# Designing an antibody Fv against a DUF6438 domain-containing protein from Cytophagia

Target: MKKASIILMVLFFGCKAAQVNTEDARVVYMKKTPCMGTCPNYDISIFSNGNVVLNAREHVGMEGTFNAKLTDDQFASLMEAFESNDFFSYRDSYKSNKTDLPTTTISFKQDGEEKTIVDYDGAPQSLKDLEQKVDDLLELLDWKPVK

Starting Fv, with each chain numbered sequentially: VH: QVQLQQSGAELVKPGASVKLSCKASGYNVDYYEMYWVKQRPGQGLEWIGEIFFGNGGTNFNEKFKSKATLTVDKSSSTAYMQLSSLTSEDSAVYYCTRLGNSGYWGQGTLVTVSA VL: DIQMTQSPASLSVSVGETVTITCRASENISEVLAWYQQKQGKSPQLLVYAADILADGVPSRFSGSGSGTQYSLKINSLQSEDFGSYYCQHDLFDTVTFGGGTKLEIK

Predicted starting complex, target first:
């Protein structure tokens, strides 16, 4: 049984397959923090190969680190949502002097550009809808725990 | 490659004004806010304000709202800060920066206010 | 306004030691906190953002943690190039505030 991983690991070390990280680069990130209630507390990372990592902390219906995988159609739909909203044209942050609200931090990487938006208060509805589309993955995907 | 190139050192008299520049290159300036930060000799960092290249929107530290004016010129990818009514308290290094996950900083501009 | 209390103000340590720097906010800052390194005569450089995300190119011996009002930067196995000043920074509540700084010196 020739393990491709054994042969690949040898070739990997020899051919600098560390470049593989560019195909596995994180393209979407979202973190939600606690609020004065039952707000979900988690972070989610979506990679260019469709792999997803969830770190669930509170009010998610699960706790710990989980993996999932987007289908090609789900990945394409998500990328289209970020593109069609012109994600790079939002402000870097939406904030106010209110206290004890949760924060949604959301990042998108495209064509060598990466932008991170801090959404505390007052974001446009279109950004909120995009955040909701990412949040909806929690219910859509088949999550597998990581030890 | 991202660079923030700031204008040269300024030696100015009390009561004068000075206009500092920060030229950005290596990225699309319309997508990011530019922040300005003050550091007096041997002191920590102090936020002055920020400006969004995309629409010219600004936000200021209240302490600096009457001291600093922020503008941008999209065609030259340059942000400007004008400091008015200078006093010795304004002697500092002034940085332009993209805060957040990118973390790029200009090299700083020394302003010395001396009679 | 948010007060940021950074400690210690200075620290004298040897290469190879582990260092922890803390930053306490007067209000819950919802993990909107960054850590910067500034070497003498140089511009600050980003180490960590969103409390625990390492910036590109930052060695894995650096890590950030915390939530609510209390945050930490940890440097494992200190290297000679790590000496300098460290600042926490929040960007919430229509303000940007830096901590008072921590000067990390070689023993």
């Amino acid at each position: 049984m020739k393990k491709a991983s054994i042969i690949l690991m040898v070739l990997f070390f020899g051919c600098k397959a560390a470049q593989v990280n560019t195909e596995d680069a994180r393209v979407v990130y979202m973190k939600k923090t606690p609020c004065m209630g039952t707000c979900p507390n988690y972070d989610i990372s979506i990679f260019s190969n469709g792999n997803v990592v969830l770190n669930a902390r509170e009010h998610v219906g699960m706790e710990g680190t989980f993996n999932a995988k987007l289908t090609d159609d789900q990945f394409a739909s998500l990328m289209e949502a970020f593109e069609s909203n012109d994600f790079f044209s939002y402000r870097d942050s939406y904030k106010s002097n209110k206290t004890d609200l949760p924060t949604t931090t959301i990042s998108f990487k495209q064509d060598g550009e990466e932008k991170t938006i801090v959404d505390y208060d007052g974001a446009p509805q279109s950004l909120k809808d995009l955040e909701q589309k990412v949040d909806d993955l929690l219910e859509l995907l088949d999550w597998k725990p990581v030890k | 490659q991202v660079q923030l190139q700031q204008s040269g050192a300024e030696l100015v008299k009390p009561g004068a004004s000075v206009k500092l520049s920060c030229k950005a290159s290596g990225y699309n300036v319309d997508y990011y806010e530019m922040y300005w930060v003050k550091q007096r000799p041997g002191q920590g960092l102090e936020w002055i304000g920020e400006i969004f290249f995309g629409n010219g929107g600004t936000n200021f530290n209240e302490k600096f709202k009457s001291k600093a004016t922020l503008t941008v010129d999209k065609s030259s990818s340059t942000a400007y800060m004008q400091l008015s009514s200078l006093t010795s308290e304004d002697s500092a290094v002034y940085y332009c920066t993209r805060l957040g996950n990118s973390g790029y900083w200009g090299q700083g501009t020394l302003v010395t206010v001396s009679a | 306004d948010i007060q940021m209390t950074q400690s210690p103000a200075s620290l004298s340590v040897s290469v190879g030691e582990t260092v922890t720097i803390t930053c306490r906010a007067s209000e819950n800052i919802s993990e909107v906190l960054a850590w910067y390194q500034q070497k003498q005569g140089k511009s600050p450089q980003l180490l960590v953002y969103a409390a625990d995300i390492l910036a590109d190119g930052v060695p894995s011996r650096f890590s950030g943690s915390g939530s609510g009002t209390q945050y930490s930067l940890k440097i494992n196995s200190l290297q000679s190039e790590d000496f300098g000043s460290y600042y926490c920074q929040h960007d919430l509540f229509d303000t940007v505030t830096f901590g008072g700084g921590t000067k990390l010196e070689i023993k």

All structures and binding outcomes here are a model's predictions, and none comes from a laboratory measurement.

## The first heavy-chain loop

What happens when heavy-chain Y27N puts a small amide in place of an aromatic ring in CDR-H1?

Predicted affinity is far lower, so the starting Fv remains the working design. Tyr27 only grazes target Glu113, yet with asparagine the model cannot place the antibody reliably. So slight a contact does not explain the loss; the ring may instead support the loop's shape.

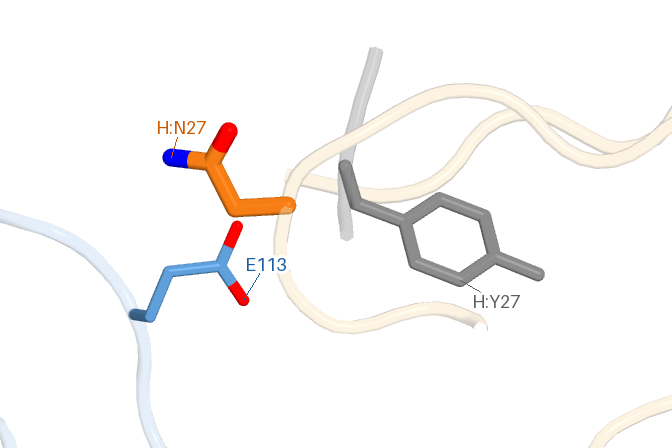
Heavy-chain Y27N near target Glu113, with the old side chain in gray, the new one in orange and the target in blue. Only one of the repeated predictions is pictured each time, with dashes for its possible hydrogen bonds; the text counts only contacts that most of the models share.

How does heavy-chain Y32P fare in the same loop?

It is computed to be strongly unfavorable and is dropped. Tyr32 hydrogen-bonds to target Glu113 and the backbone of Glu114 while resting against Lys115, whereas the variant has no dependable pose. Proline lacks both the aromatic ring and the hydroxyl, and it also restricts the backbone, so any of these could contribute.

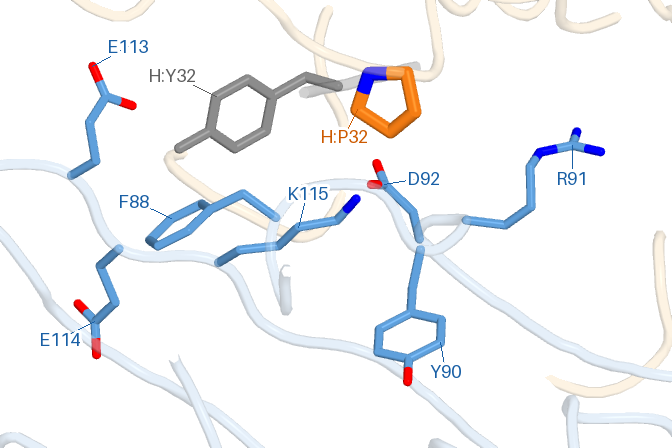
Heavy-chain Y32P, laid onto the earlier pose, with target residues including Glu113, Glu114 and Lys115.

What follows from making the next position hydrophobic with heavy-chain E33L?

By the model, the variant is much less likely to bind, and Glu33 stays. The glutamate forms a salt bridge with target Arg91 while lying against the like-charged target Asp92. With leucine, no trustworthy complex emerges, plausibly because a nonpolar side chain suits this charged patch poorly.

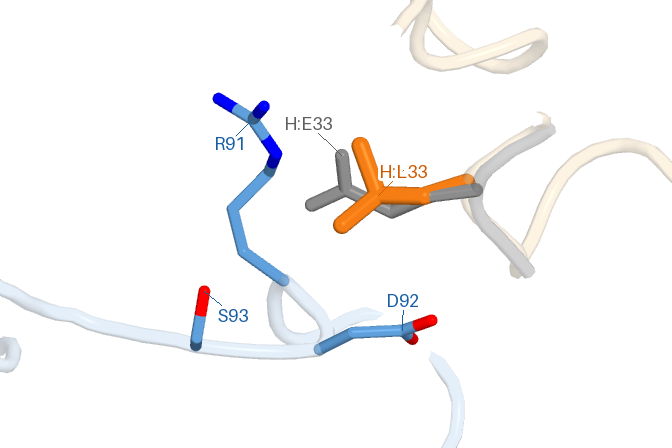
Heavy-chain E33L, laid onto the earlier pose, beside target Arg91, Asp92 and Ser93.

## The light-chain loops

How does CDR-L3 respond to light-chain F93K?

Predicted affinity is about the same, and the working design keeps Phe93. Its ring lies against target Asn97, Thr99 and Tyr120. Lysine retains the Asn97 contact and hydrogen-bonds to the backbone of target Lys98, which may roughly repay the lost packing.

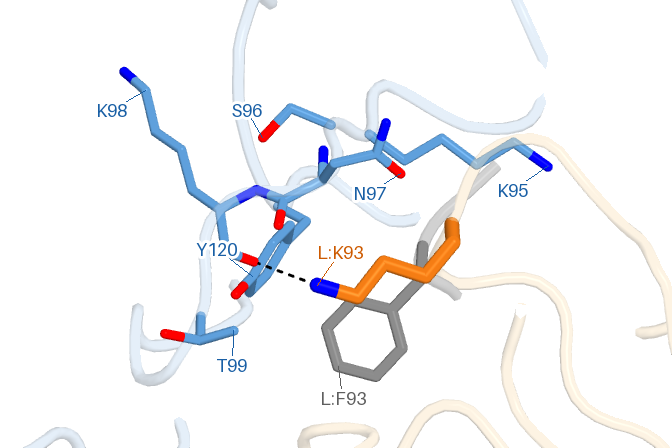
Light-chain F93K among target residues including Asn97, Lys98, Thr99 and Tyr120.

What does removing a charge from CDR-L2 with light-chain D52S do?

The swap is computed to be roughly neutral and is not adopted. Asp52 forms a salt bridge with target Lys31, which serine hardly reaches. Light-chain Glu31 also pairs with that lysine in the working design, perhaps making the aspartate dispensable.

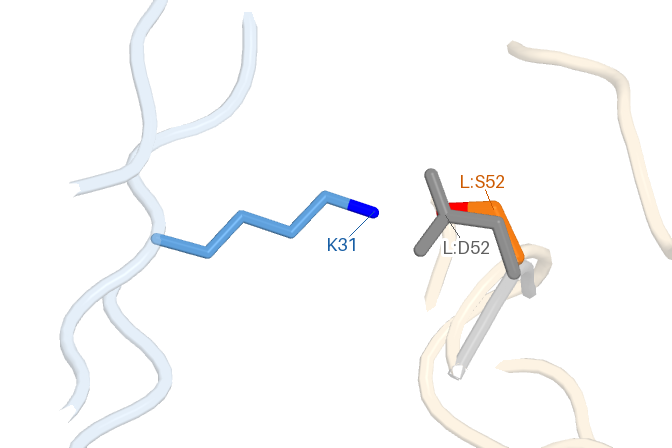
Light-chain D52S beside target Lys31.

And what of adding a charge next door, with light-chain I53E?

The variant performs about equally in silico, so Ile53 stays. Isoleucine rests on target Tyr29. Glutamate keeps that contact, hydrogen-bonds to the same tyrosine and forms a salt bridge with target Arg26. The cost of stripping water from the charged groups may cancel these gains.

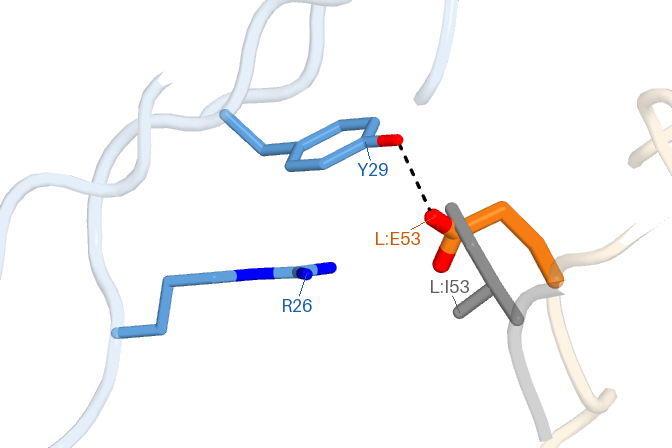
Light-chain I53E with target Arg26 and Tyr29.

In CDR-L1, what comes of trading a hydroxyl for a branched hydrocarbon in light-chain S30V?

This is expected to hurt greatly and is discarded. Ser30 hydrogen-bonds to target Thr33 and to both the side chain and backbone of target Thr103. The valine variant cannot be docked with confidence, probably because its bulkier side chain offers no hydrogen bonds to this polar site.

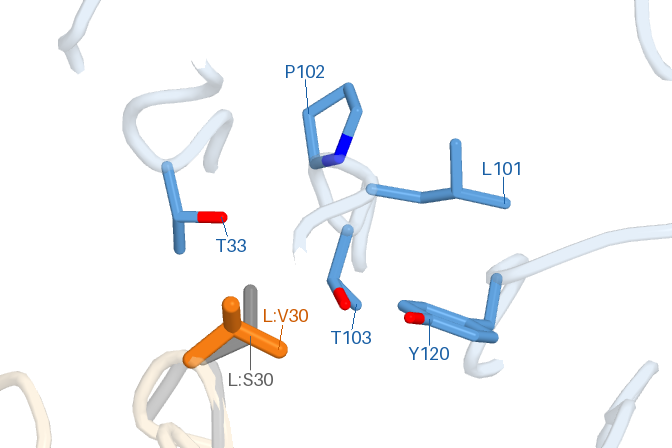
Light-chain S30V among target residues including Thr33, Pro102 and Thr103.

## Around target Arg91, Tyr29 and Thr116

Back on the heavy chain, how does an imidazole ring do in E33H?

It underperforms badly in silico, leaving the working design unchanged. The glutamate's contacts with target Arg91 and Asp92 give way to an uncertain pose. Since histidine is polar, polarity alone seems insufficient here, and the ring may have an unsuitable size or shape.

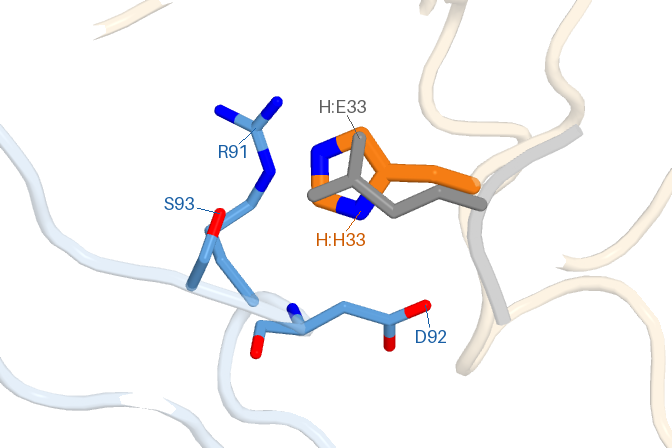
Heavy-chain E33H, laid onto the earlier pose, beside target Arg91, Asp92 and Ser93.

What difference does moving a side-chain branch make in light-chain I53L?

Predicted affinity is higher, and Leu53 enters the working design. Both isomers lie against target Tyr29, so the contacts alone do not account for the gain. Leucine may simply fit the ring more comfortably.

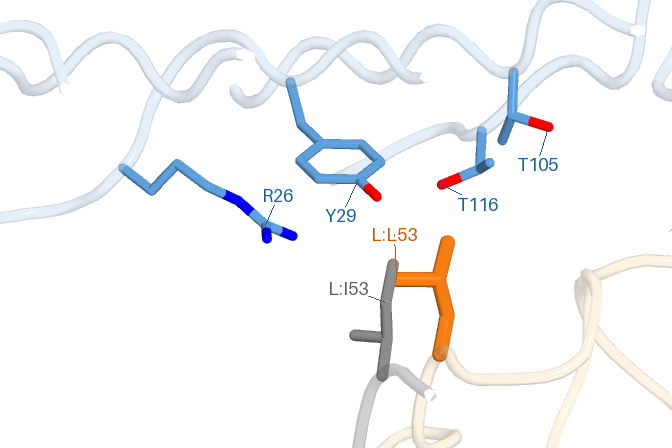
Light-chain I53L with target Arg26, Tyr29, Thr105 and Thr116.

With Leu53 in place, what is the effect of light-chain Y49T in the nearby framework?

The swap is computed to be favorable and is carried forward too. Tyr49, which hydrogen-bonds to target Arg26 in the starting Fv, enters this round touching and hydrogen-bonding to target Thr116. Threonine makes no consistent target contact. Elsewhere, light-chain Asp91 loses a backbone hydrogen bond to target Lys95, and heavy-chain Glu33 again has its charge near target Asp92. None of this explains the improvement, though a smaller residue might let neighboring loops settle better.

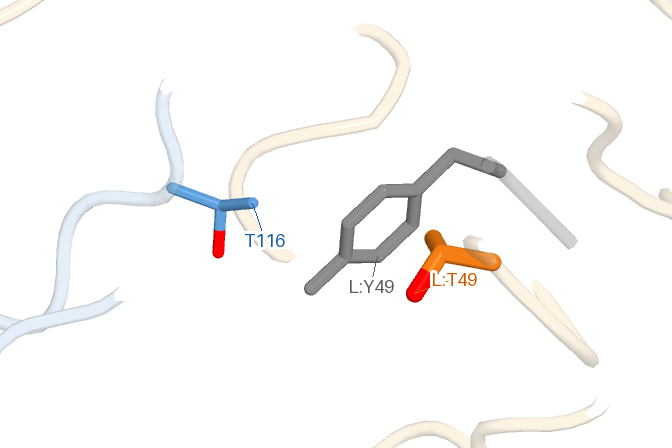
Light-chain Y49T near target Thr116.

What happens in CDR-H2 when heavy-chain G57Y adds a large ring?

The model finds binding far less likely, and Gly57 is retained. Glycine only brushes target Arg91, and tyrosine finds no lasting partner, although light-chain Asp91 regains its backbone hydrogen bond to target Lys95. The contacts leave the loss unexplained; the loop may need a backbone shape that glycine adopts easily.

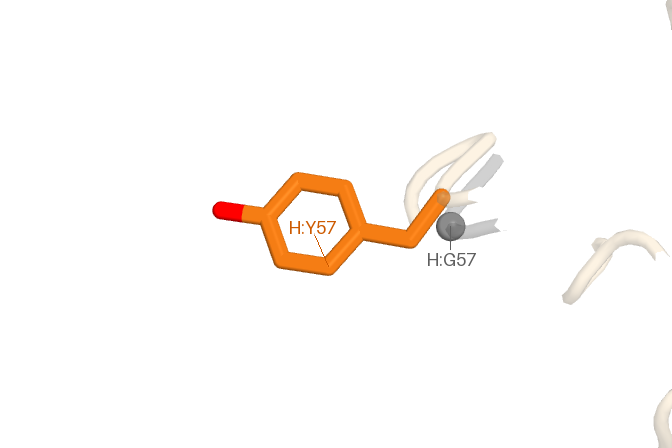
Heavy-chain G57Y, with the old binder laid onto the new pose and no target residue near enough to draw.

## The patch at target Thr103 and Val118

How does a charge fare at this patch, in light-chain V32E?

Predicted affinity falls sharply, so Val32 stays. Valine nestles against target Thr103 and Val118, while glutamate keeps only the Val118 contact. A longer, charged side chain probably fits poorly against this largely nonpolar surface.

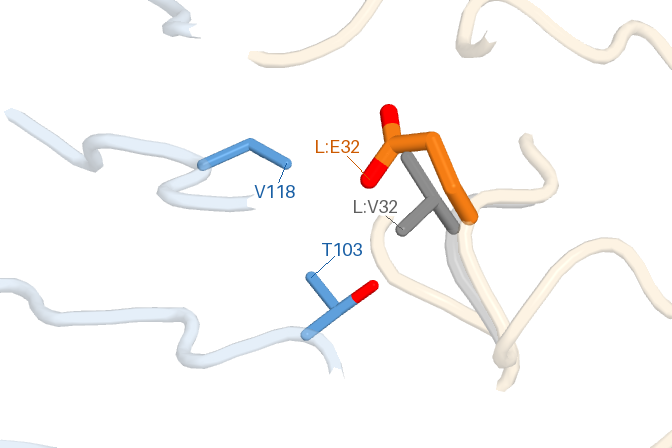
Light-chain V32E with target Thr103 and Val118.

What if the replacement is hydrophobic, as in light-chain V32L?

It too is computed to be very unfavorable and is set aside. Leucine touches target Thr103 and Tyr120 but gives up Val118, and light-chain Phe93 loses its own contact with that tyrosine. Together, these rounds suggest that valine's compact shape matters, and that a longer side chain disturbs the packing whatever its polarity.

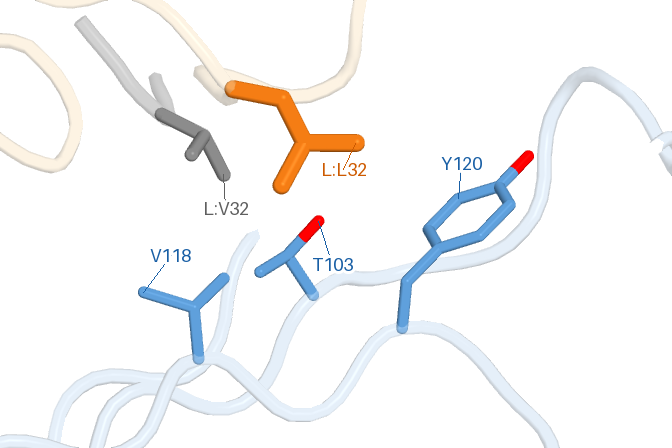
Light-chain V32L with target Thr103, Val118 and Tyr120.

## The heavy chain opposite target Asp92

What does a short, neutral amide do in heavy-chain E33N?

It outperforms the working design in silico and is kept. Going into this round, Glu33 pairs with target Arg91 and hydrogen-bonds to the backbone of target Asp92, but also presses its charge near that aspartate. Asn33 gives up the salt bridge, stays against Asp92 and hydrogen-bonds to it through its own backbone, while heavy-chain Tyr32 gains packing against target Glu113. Relief of repulsion probably helps. Leucine and histidine also remove the negative charge, however, so asparagine's small size and polarity seem to matter as well.

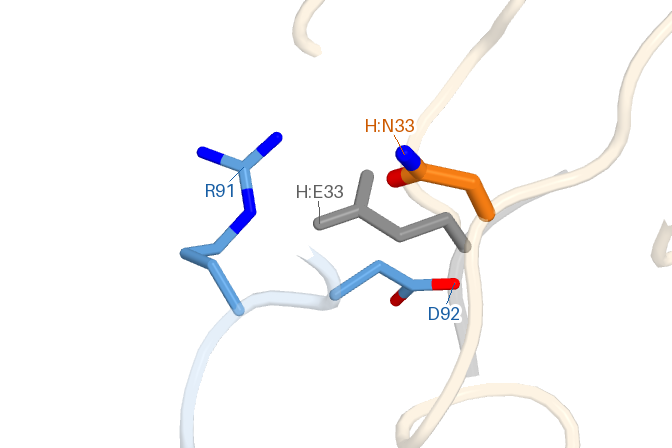
Heavy-chain E33N beside target Arg91 and Asp92.

How does enlarging a nearby aromatic residue with heavy-chain Y35W turn out?

The swap is expected to hurt severely, and Tyr35 remains. Tyrosine just reaches target Asp92, and tryptophan holds no stable target contact. New contacts appear elsewhere: heavy-chain Tyr31 with target Ser89, light-chain Asp56 with target Lys109, and light-chain Asp91's backbone with target Lys95. But heavy-chain Tyr32 loses its hold on target Glu113 and Glu114, suggesting that the larger ring shifts the interface at the expense of a more valuable anchor.

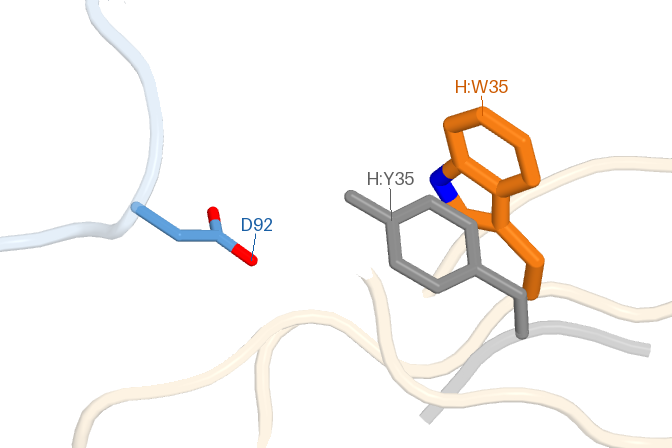
Heavy-chain Y35W near target Asp92.

## The whole interface

The best design combines light-chain I53L and Y49T with heavy-chain E33N. Its predicted binding is far better than that of the starting Fv, and its interface is modelled with confidence.

Its sequence is: VH: QVQLQQSGAELVKPGASVKLSCKASGYNVDYYNMYWVKQRPGQGLEWIGEIFFGNGGTNFNEKFKSKATLTVDKSSSTAYMQLSSLTSEDSAVYYCTRLGNSGYWGQGTLVTVSA VL: DIQMTQSPASLSVSVGETVTITCRASENISEVLAWYQQKQGKSPQLLVTAADLLADGVPSRFSGSGSGTQYSLKINSLQSEDFGSYYCQHDLFDTVTFGGGTKLEIK

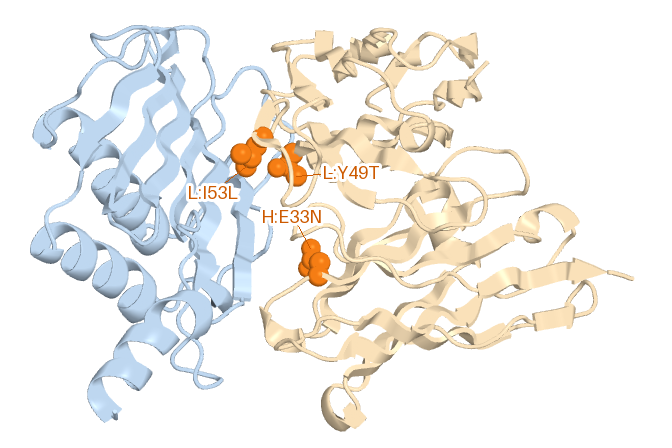
The final complex, with the target in pale blue, the binder in pale orange and the side chains that differ from the start as orange spheres.

On the heavy chain, the predictions favor tyrosine at position 32, facing target Glu113 through Lys115, and a small, neutral, polar residue at 33, facing target Asp92. On the light chain, they favor serine's hydroxyl at 30 for target Thr33 and Thr103, compact valine at 32 against target Thr103 and Val118, leucine at 53 against target Arg26 and Tyr29, and threonine over tyrosine at 49.

Other modelled contacts persist but are untested. Heavy-chain Tyr31, Phe52 and Asn101 meet target Phe88, Arg91 and Thr116, respectively. Light-chain Glu31 and Asp91 pair with target Lys31 and Lys95, and light-chain Leu92 rests on target Tyr120.

Light-chain positions 52 and 93 tolerate the swaps tried, and an extra salt bridge does not by itself raise predicted affinity. The predictions argue against proline at heavy-chain 32, leucine or histidine at heavy-chain 33, valine at light-chain 30 and longer side chains at light-chain 32. They also favor keeping heavy-chain Tyr27, Tyr35 and Gly57, even though these residues scarcely meet the target.